# Nanobody variants against a Chitinophaga response regulator receiver domain

The target was a response regulator receiver domain-containing protein from Chitinophaga: MPYRCAIVDDEPLAVELLSNYLGSIDRVELIMTTDKLQGVEQLISENKVDLILLDVNLKGVKRDSINLLLRKKNCHFIIVTAYPLSYIKDITIGPDHGYLAKPVSFTRFQQEVKKILGIQV

Starting nanobody (numbered sequentially, not by an antibody scheme): EVQLVESGGGLVQPGRSLTLSCAASGFTVEGKLMGWYRQAPGKQRELVAAIYGDSTMYADSVKGRFTISRDNAKNSIYLQMNSLRPEDTALYYCAAGIRRLSPFYWGQGTQVTVSS

Here is the predicted structure of the unmutated complex.
């Protein structure tokens, strides 16, 4: 069964880019795109998502809400952001979280997704 | 048949400018995710610039020097490259994301070489 992926980002270009990149990975399917945390919070609580590509710079979303989300253990997270890590130091990023700087290259994306999901490269 | 044909590459001195063109056929570029990627010898292919609707995105290494644009009438995209540096030397590819969740279509590439 493919890994179920969601994208949380309020920038349409980023969503389109990541969606096209996911189409090139056989074992992953895109099940949701949203600009709000509530959509993925429900998926997590129901164990219906395996990977979340998360922009930490969502309009109207507090960093505390993102930190609470990142503490969930029943799915994987990759942080996708235009800011350097020093700018987002109030986001608690653990060793099990992935990171991709915008603009995301396909090769880096593929490598990071496979690493986080434990897929042989 | 979808085709992307790049042109405008060449050998130029540092500090000079080039304009790359990508002519598309088999689909209309309007409303599609389009982009420029580059690959230098021994390096991975990297995103240079992308355009989707009114939004653009640039790699940090080219921001302020390169500009992506779209001409719907000519069904083409362009990359204006100013203040070229030796590290911009690469094979430049046009890419099209015609349908969500499908692999990009790629052109054959056009070589840009920046050297004294």
């Amino acid at each position: 069964m493919p890994y179920r992926c969601a994208i949380v980002d309020d920038e349409p270009l980023a969503v389109e880019l990541l969606s096209n990149y996911l189409g090139s990975i056989d074992r992953v399917e895109l099940i949701m795109t949203t600009d709000k945390l509530q959509g993925v919070e429900q998926l997590i609580s129901e164990n219906k998502v395996d990977l979340i590509l998360l922009d930490v710079n969502l309009k109207g979303v507090k960093r505390d809400s993102i930190n609470l989300l990142l503490r969930k253990k029943n799915c994987h997270f990759i942080i996708v952001t235009a800011y350097p890590l020093s700018y987002i130091k109030d986001i608690t990023i653990g060793p099990d979280h992935g990171y991709l700087a915008k603009p995301v290259s396909f090769t880096r994306f593929q490598q990071e997704v496979k690493k986080i999901l434990g897929i042989q490269v | 048949e979808v085709q992307l044909v790049e042109s405008g590459g060449g050998l130029v001195q540092p500090g000079r400018s080039l304009t790359l063109s990508c002519a598309a056929s088999g689909f209309t570029v309007e409303g599609k995710l389009m982009g420029w990627y580059r690959q230098a010898p021994g390096k991975q292919r990297e995103l240079v610039a992308a355009i989707y609707g009114d939004s653009t995105m640039y790699a940090d290494s080219v921001k302020g020097r390169f500009t992506i644009s779209r001409d719907n009438a000519k069904n083409s995209i362009y990359l204006q490259m100013n203040s070229l540096r030796p590290e911009d030397t690469a094979l430049y590819y046009c890419a099209a994301g015609i349908r969500r969740l499908s692999p990009f279509y790629w052109g054959q590439g056009t070589q840009v070489t920046v050297s004294s």

All structures and binding changes here were computed, not measured.

1. What mutating the binder's methionine 57 to alanine did, basically, was boost predicted binding. In CDR2, Met57 had rested against target Leu13 and Pro103, whereas alanine kept only Leu13. The longer side chain may have been a tight fit there. This variant became the baseline.

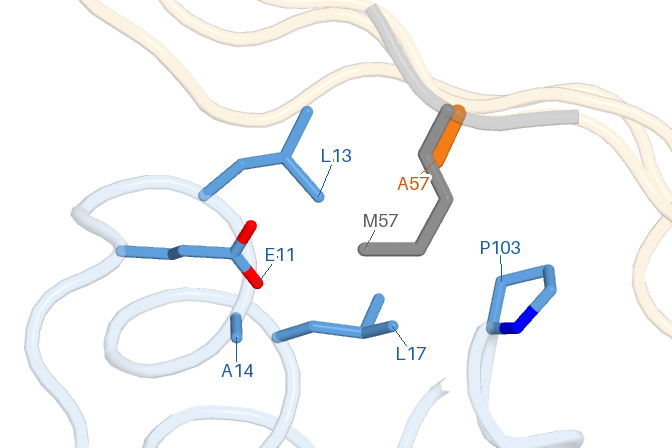
Methionine 57 to alanine near target Leu13, Leu17 and Pro103, with the old side chain gray, the new one orange and target residues blue. Each close-up shows one of several predicted models, with close polar atoms joined by dashes; the text follows the consensus of the predictions, so the two can differ.

2. Phenylalanine 104 to leucine seemed to diminish predicted affinity sharply. The CDR3 ring had lain against target Asn20 and Tyr21, and with leucine the model could not place the binder reliably. Leucine is also hydrophobic, so the broad aromatic face was probably what mattered. Phe104 stayed.

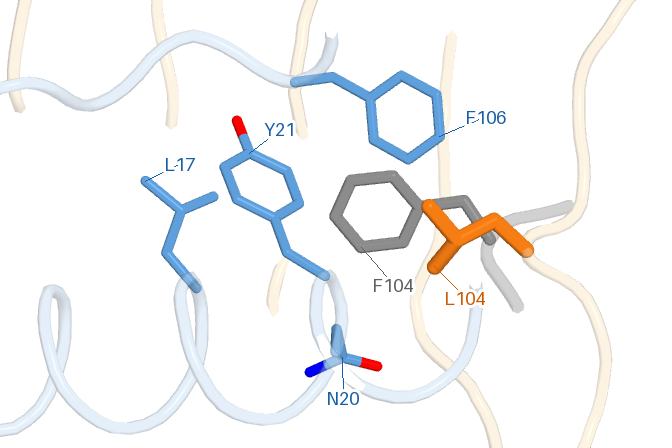
Phenylalanine 104 to leucine, overlaid on the baseline pose, with target Leu17, Asn20, Tyr21 and Phe106.

3. The way I see it, arginine 99 to leucine was a large loss for predicted binding. No dependable complex emerged, although Arg99, in CDR3, had only grazed target Asn20. The contacts did not explain so large an effect. Arginine was kept.

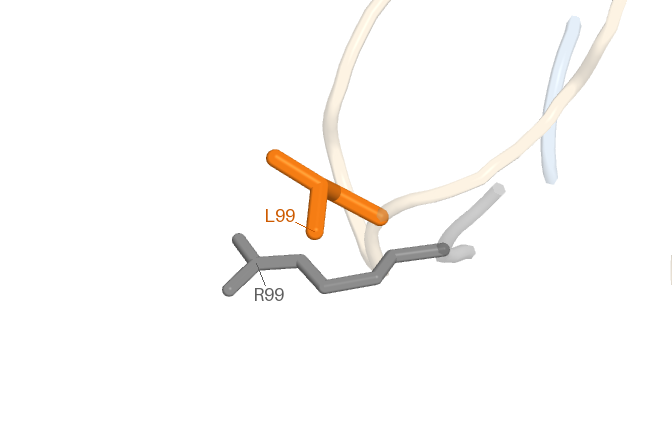
Arginine 99 to leucine, overlaid on the baseline pose, with no target residue near enough to draw.

4. For the leucine 101 to glycine variant, the computed verdict was beneficial. Leu101 in CDR3 had touched target Leu22 and Leu30 and made a backbone-to-backbone hydrogen bond with Ser19; glycine only brushed Ser19, Asn20 and Gly23. However, binder Arg100 now reached target Leu30 and hydrogen-bonded to Thr33, and binder Pro103 met target Ser24, though binder Leu33 lost target Asn20. Glycine plausibly gave its neighbors room to settle, and it joined the baseline.

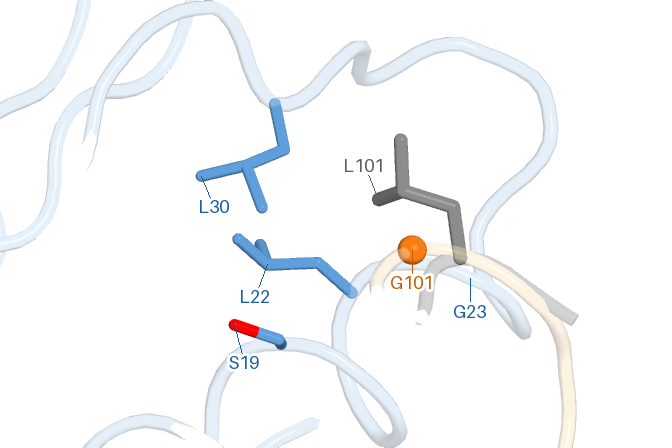
Leucine 101 to glycine, with target Ser19, Leu22, Gly23 and Leu30.

5. Glycine 97 to alanine, modelled against the target: probable impairment. Either residue at this CDR3 position just skimmed target Asn20. Elsewhere, binder Arg100 lost target Leu30 and its hydrogen bond to Thr33, and binder Arg45 lost its backbone hydrogen bond to target Thr107. Even a methyl group may have shifted the binder's seating, so glycine remained.

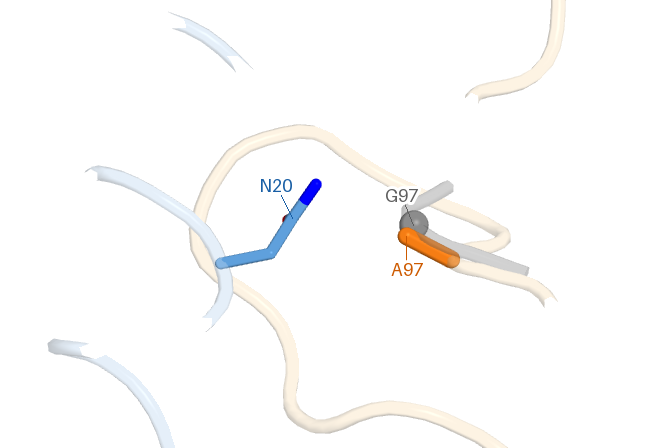
Glycine 97 to alanine, beside target Asn20.

6. The model suggested that glycine 97 to histidine left affinity far lower than before. Glycine had made only glancing contact with target Asn20, and the histidine variant found no convincing placement. I suspect there was no room for a ring. The baseline was unchanged.

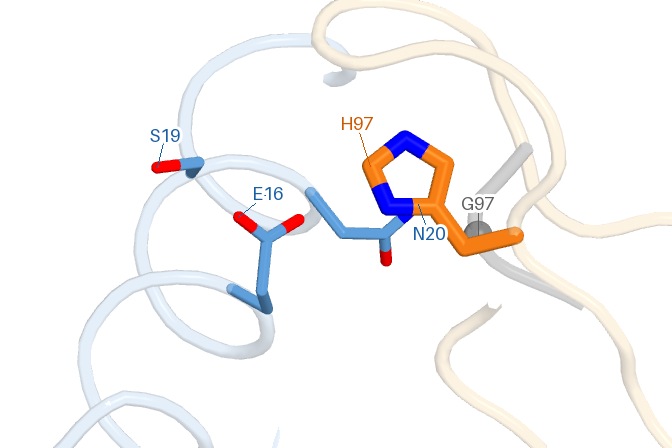
Glycine 97 to histidine, with target Glu16, Ser19 and Asn20.

7. What serine 102 to histidine did, basically, was leave predicted binding as it was. Both residues sat in CDR3 at the fringe of target Ser19, Asn20 and Gly23, suggesting space for the larger side chain. Binder Trp106 lost contact with target Phe106 at no evident cost. Serine stayed.

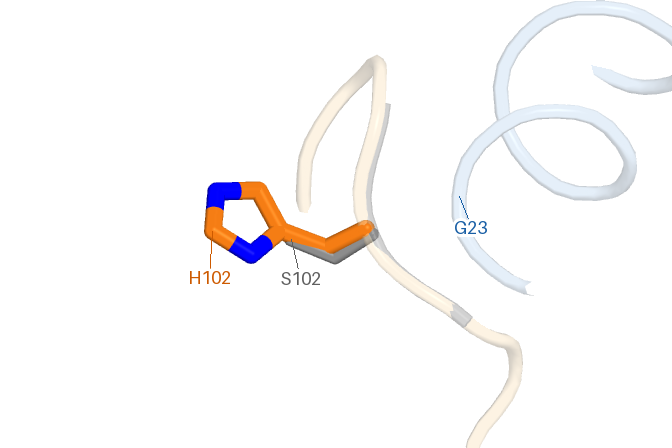
Serine 102 to histidine, beside target Gly23.

8. Leucine 33 to isoleucine seemed to enhance modelled affinity. This CDR1 residue kept target Glu16 and Leu17 and added Leu13, while binder Arg99 and Ser102 gained backbone hydrogen bonds to target Asn20. The two side chains are isomers, so the likely advantage was shape, with branching nearer the backbone suiting the target's leucines. Ile33 was carried forward.

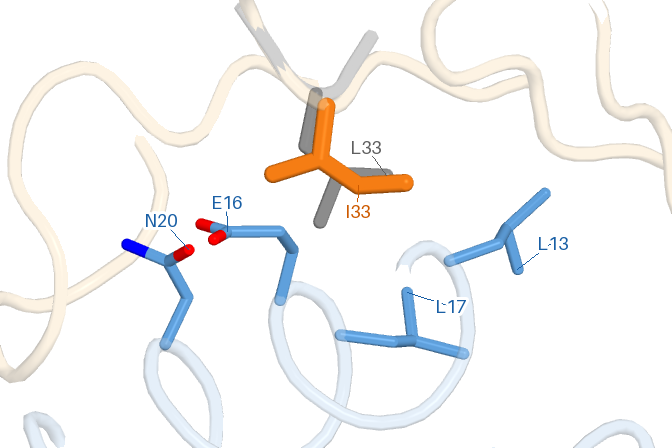
Leucine 33 to isoleucine, with target Leu13, Glu16, Leu17 and Asn20.

9. As I read the prediction, serine 55 to arginine was a non-event for binding. Serine in CDR2 had leaned on target Leu13, and arginine reached Pro12 as well. Neither nonpolar residue offered a partner for the charge, which may be why the added reach bought nothing. The baseline kept serine.

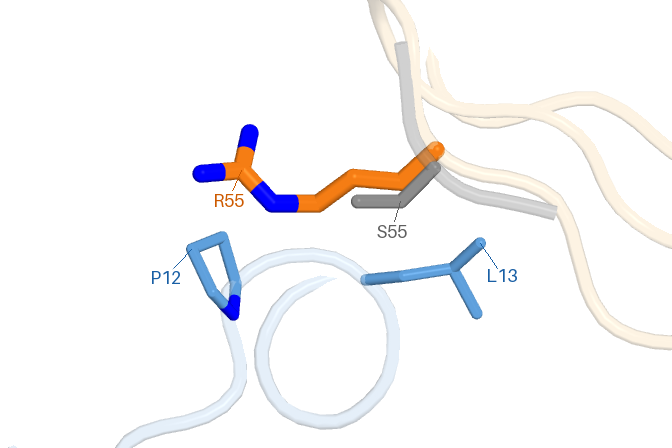
Serine 55 to arginine, with target Pro12 and Leu13.

10. The computed verdict on serine 102 to threonine was inconsequential. Both residues made the backbone hydrogen bond to target Asn20, and the added methyl group apparently disturbed nothing. The mutation was not adopted.

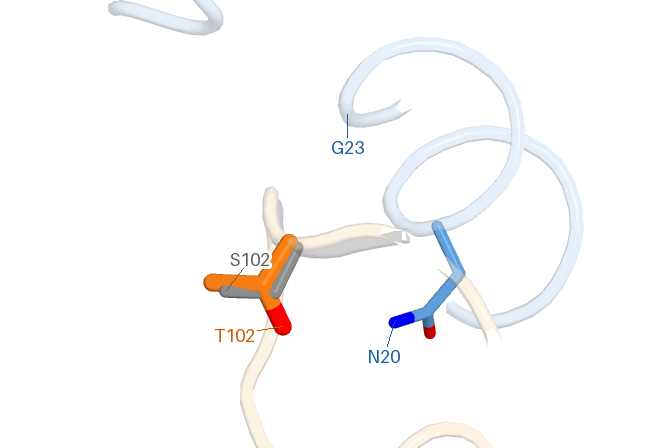
Serine 102 to threonine, with target Asn20 and Gly23.

11. Glycine 101 to arginine came out of the model as a probable impairment. Like glycine, arginine made only light contact, in its case with target Ser19, Gly23 and Leu30. Meanwhile binder Arg99 lost its backbone hydrogen bond to target Asn20, and Arg100 lost target Leu30 and the bond to Thr33. The new side chain likely displaced its neighbor, and Gly101 stayed.

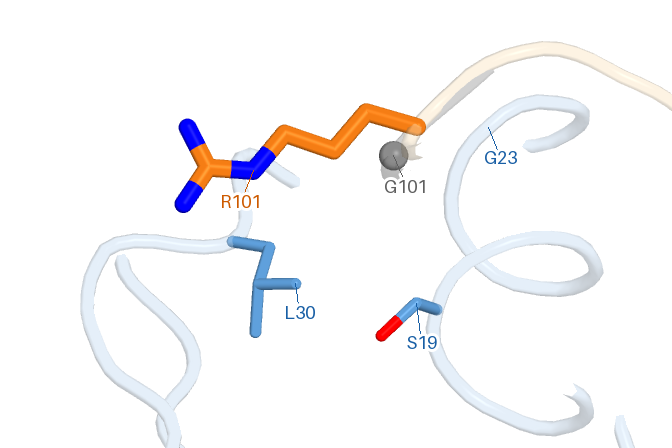
Glycine 101 to arginine, with target Ser19, Gly23 and Leu30.

12. The model suggested that changing the binder's proline 103 to tryptophan left affinity much lower. Proline had nestled against Gly23 and Ser24 on the target helix, and the variant gave no trustworthy complex. The bulky indole may not have fitted, or CDR3 may have needed proline's stiffness. Proline was retained.

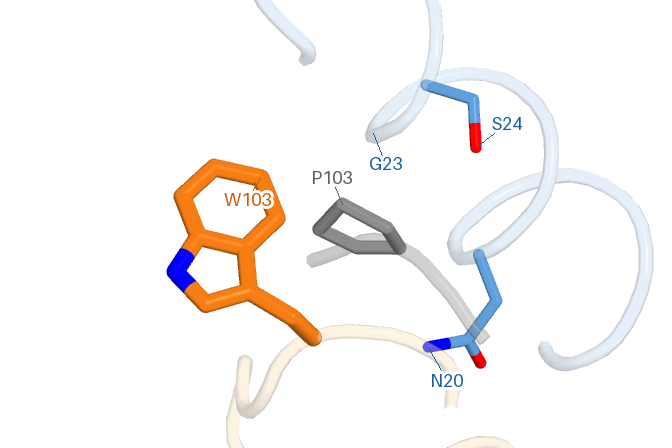
Binder proline 103 to tryptophan, overlaid on the baseline pose, with target Asn20, Gly23 and Ser24.

13. What tyrosine 52 to lysine did, basically, was cut predicted binding heavily. The CDR2 ring had covered target Pro12, Leu13 and Glu16; lysine kept only Glu16. Binder Ser55 and Ala57 also came off Leu13, and Arg100 off target Ser19. New contacts from binder Gln44, Ala50 and Arg100 to target Gln111, Leu17 and Glu16, respectively, did not compensate. Covering the nonpolar patch seemed more valuable than putting a positive charge near Glu16. Tyrosine stayed.

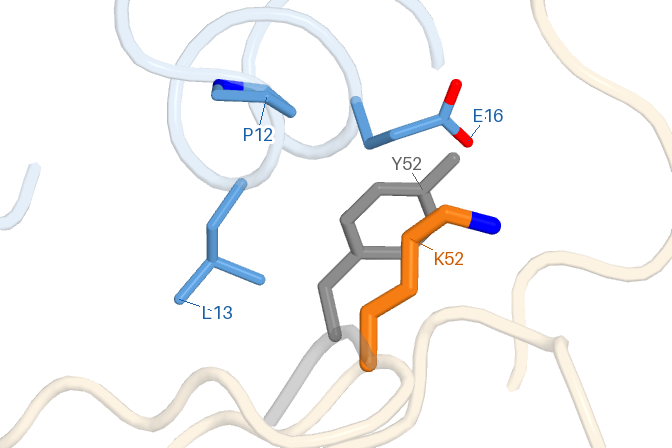
Tyrosine 52 to lysine, with target Pro12, Leu13 and Glu16.

14. Glycine 97 to tyrosine seemed to diminish computed affinity severely. Where glycine had sat just within reach of target Asn20, tyrosine left the binder without a credible placement. That echoed histidine and again suggested crowding, so the baseline held.

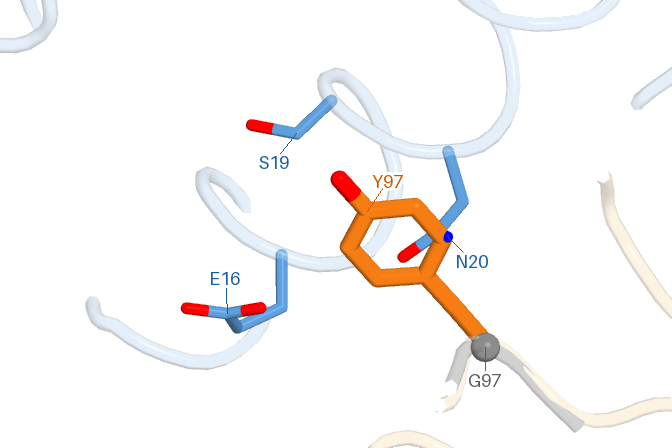
Glycine 97 to tyrosine, overlaid on the baseline pose, with target Glu16, Ser19 and Asn20.

15. The way I see it, threonine 56 to valine was a non-event for predicted binding. This CDR2 position hardly met target Leu13 before or after, so trading a hydroxyl for a methyl presumably changed little at the interface. Threonine remained.

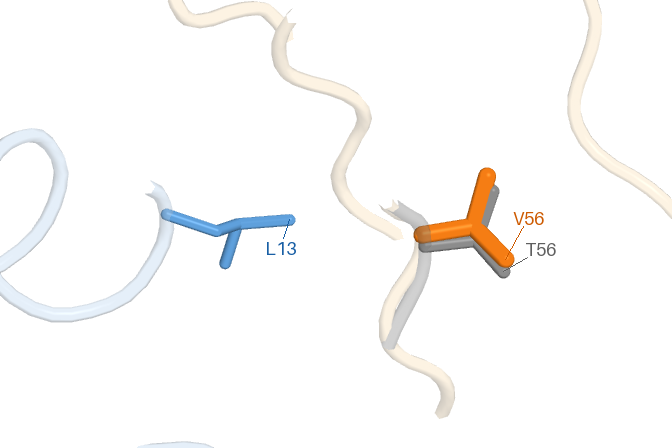
Threonine 56 to valine, beside target Leu13.

16. For the alanine 57 to phenylalanine variant, the computed verdict was strongly detrimental. The ring kept target Leu13 and reached target Pro103, as methionine had. But framework Leu47 lost that same proline, and binder Arg45 lost its backbone hydrogen bond to target Thr107. Bulk here probably pushed the framework away. Ala57 was kept.

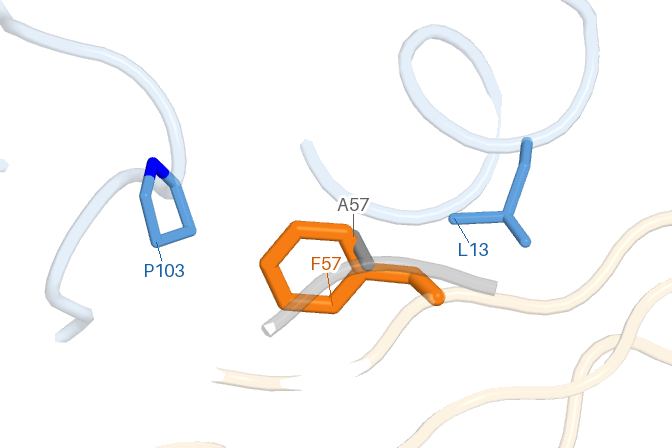
Alanine 57 to phenylalanine, with target Leu13 and Pro103.

17. Glycine 101 to leucine, modelled against the target: probable impairment. The reversion restored contact with target Leu22 and Leu30 and the backbone hydrogen bond with Ser19. Yet binder Arg99 and Arg100 suffered the same losses as with arginine at 101, suggesting that the neighbors' interactions were worth more than leucine's own. Glycine stayed.

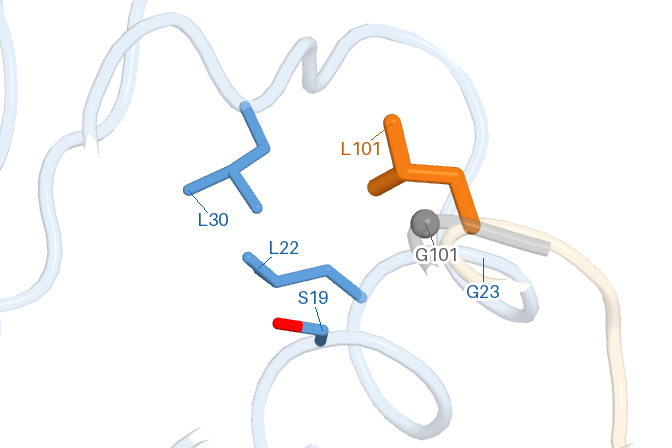
Glycine 101 to leucine, with target Ser19, Leu22, Gly23 and Leu30.

18. The model suggested that tyrosine 52 to asparagine left affinity far below the baseline's. It could not settle on a bound arrangement, plausibly because a short polar amide could not replace a ring spanning target Pro12, Leu13 and Glu16. The mutation was dropped.

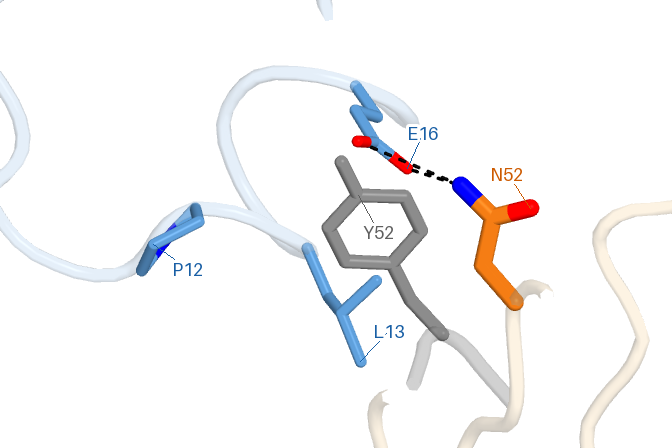
Tyrosine 52 to asparagine, with target Pro12, Leu13 and Glu16.

The best design combined methionine 57 to alanine, leucine 101 to glycine and leucine 33 to isoleucine. It had a confidently modelled interface and was predicted to bind far better than the starting nanobody.

Final sequence: EVQLVESGGGLVQPGRSLTLSCAASGFTVEGKIMGWYRQAPGKQRELVAAIYGDSTAYADSVKGRFTISRDNAKNSIYLQMNSLRPEDTALYYCAAGIRRGSPFYWGQGTQVTVSS

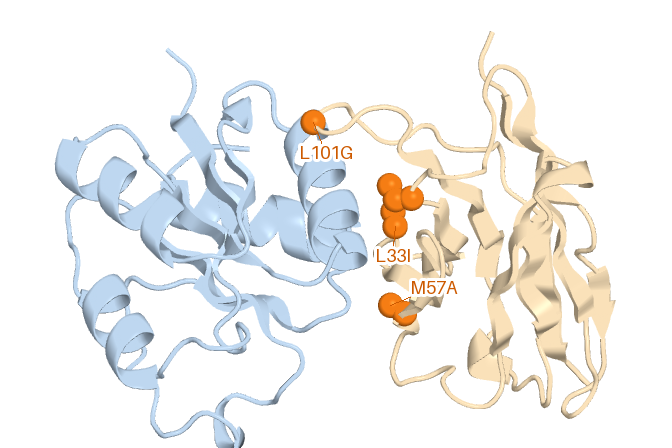
The final complex, with the target pale blue, the binder pale orange and side chains that differ from the start as orange spheres.

For this target, the predictions favored a close fit along the helical stretch from Pro12 to Ser24. On the binder, that meant aromatic rings at 52 and 104, isoleucine at 33 against target Leu13 and Leu17, and proline at 103. Binder Arg100 formed a salt bridge with target Glu16 and a hydrogen bond to Thr33, while Arg99 looked worth keeping for reasons the contacts left unclear. Framework Tyr37, Gln44, Arg45, Leu47 and Trp106 extended the interface over target Tyr21 and the region from Pro103 to Thr107, though none was varied.

The predictions also favored small binder residues where bulk appeared to disturb other contacts: alanine at 57 and glycine at 97 and 101. Positions 55, 56 and 102 tolerated the mutations tried without benefit. The things to avoid, going by the model, were removing either aromatic ring, replacing the CDR3 proline with something bulky, and enlarging a side chain to gain a contact at its neighbors' expense.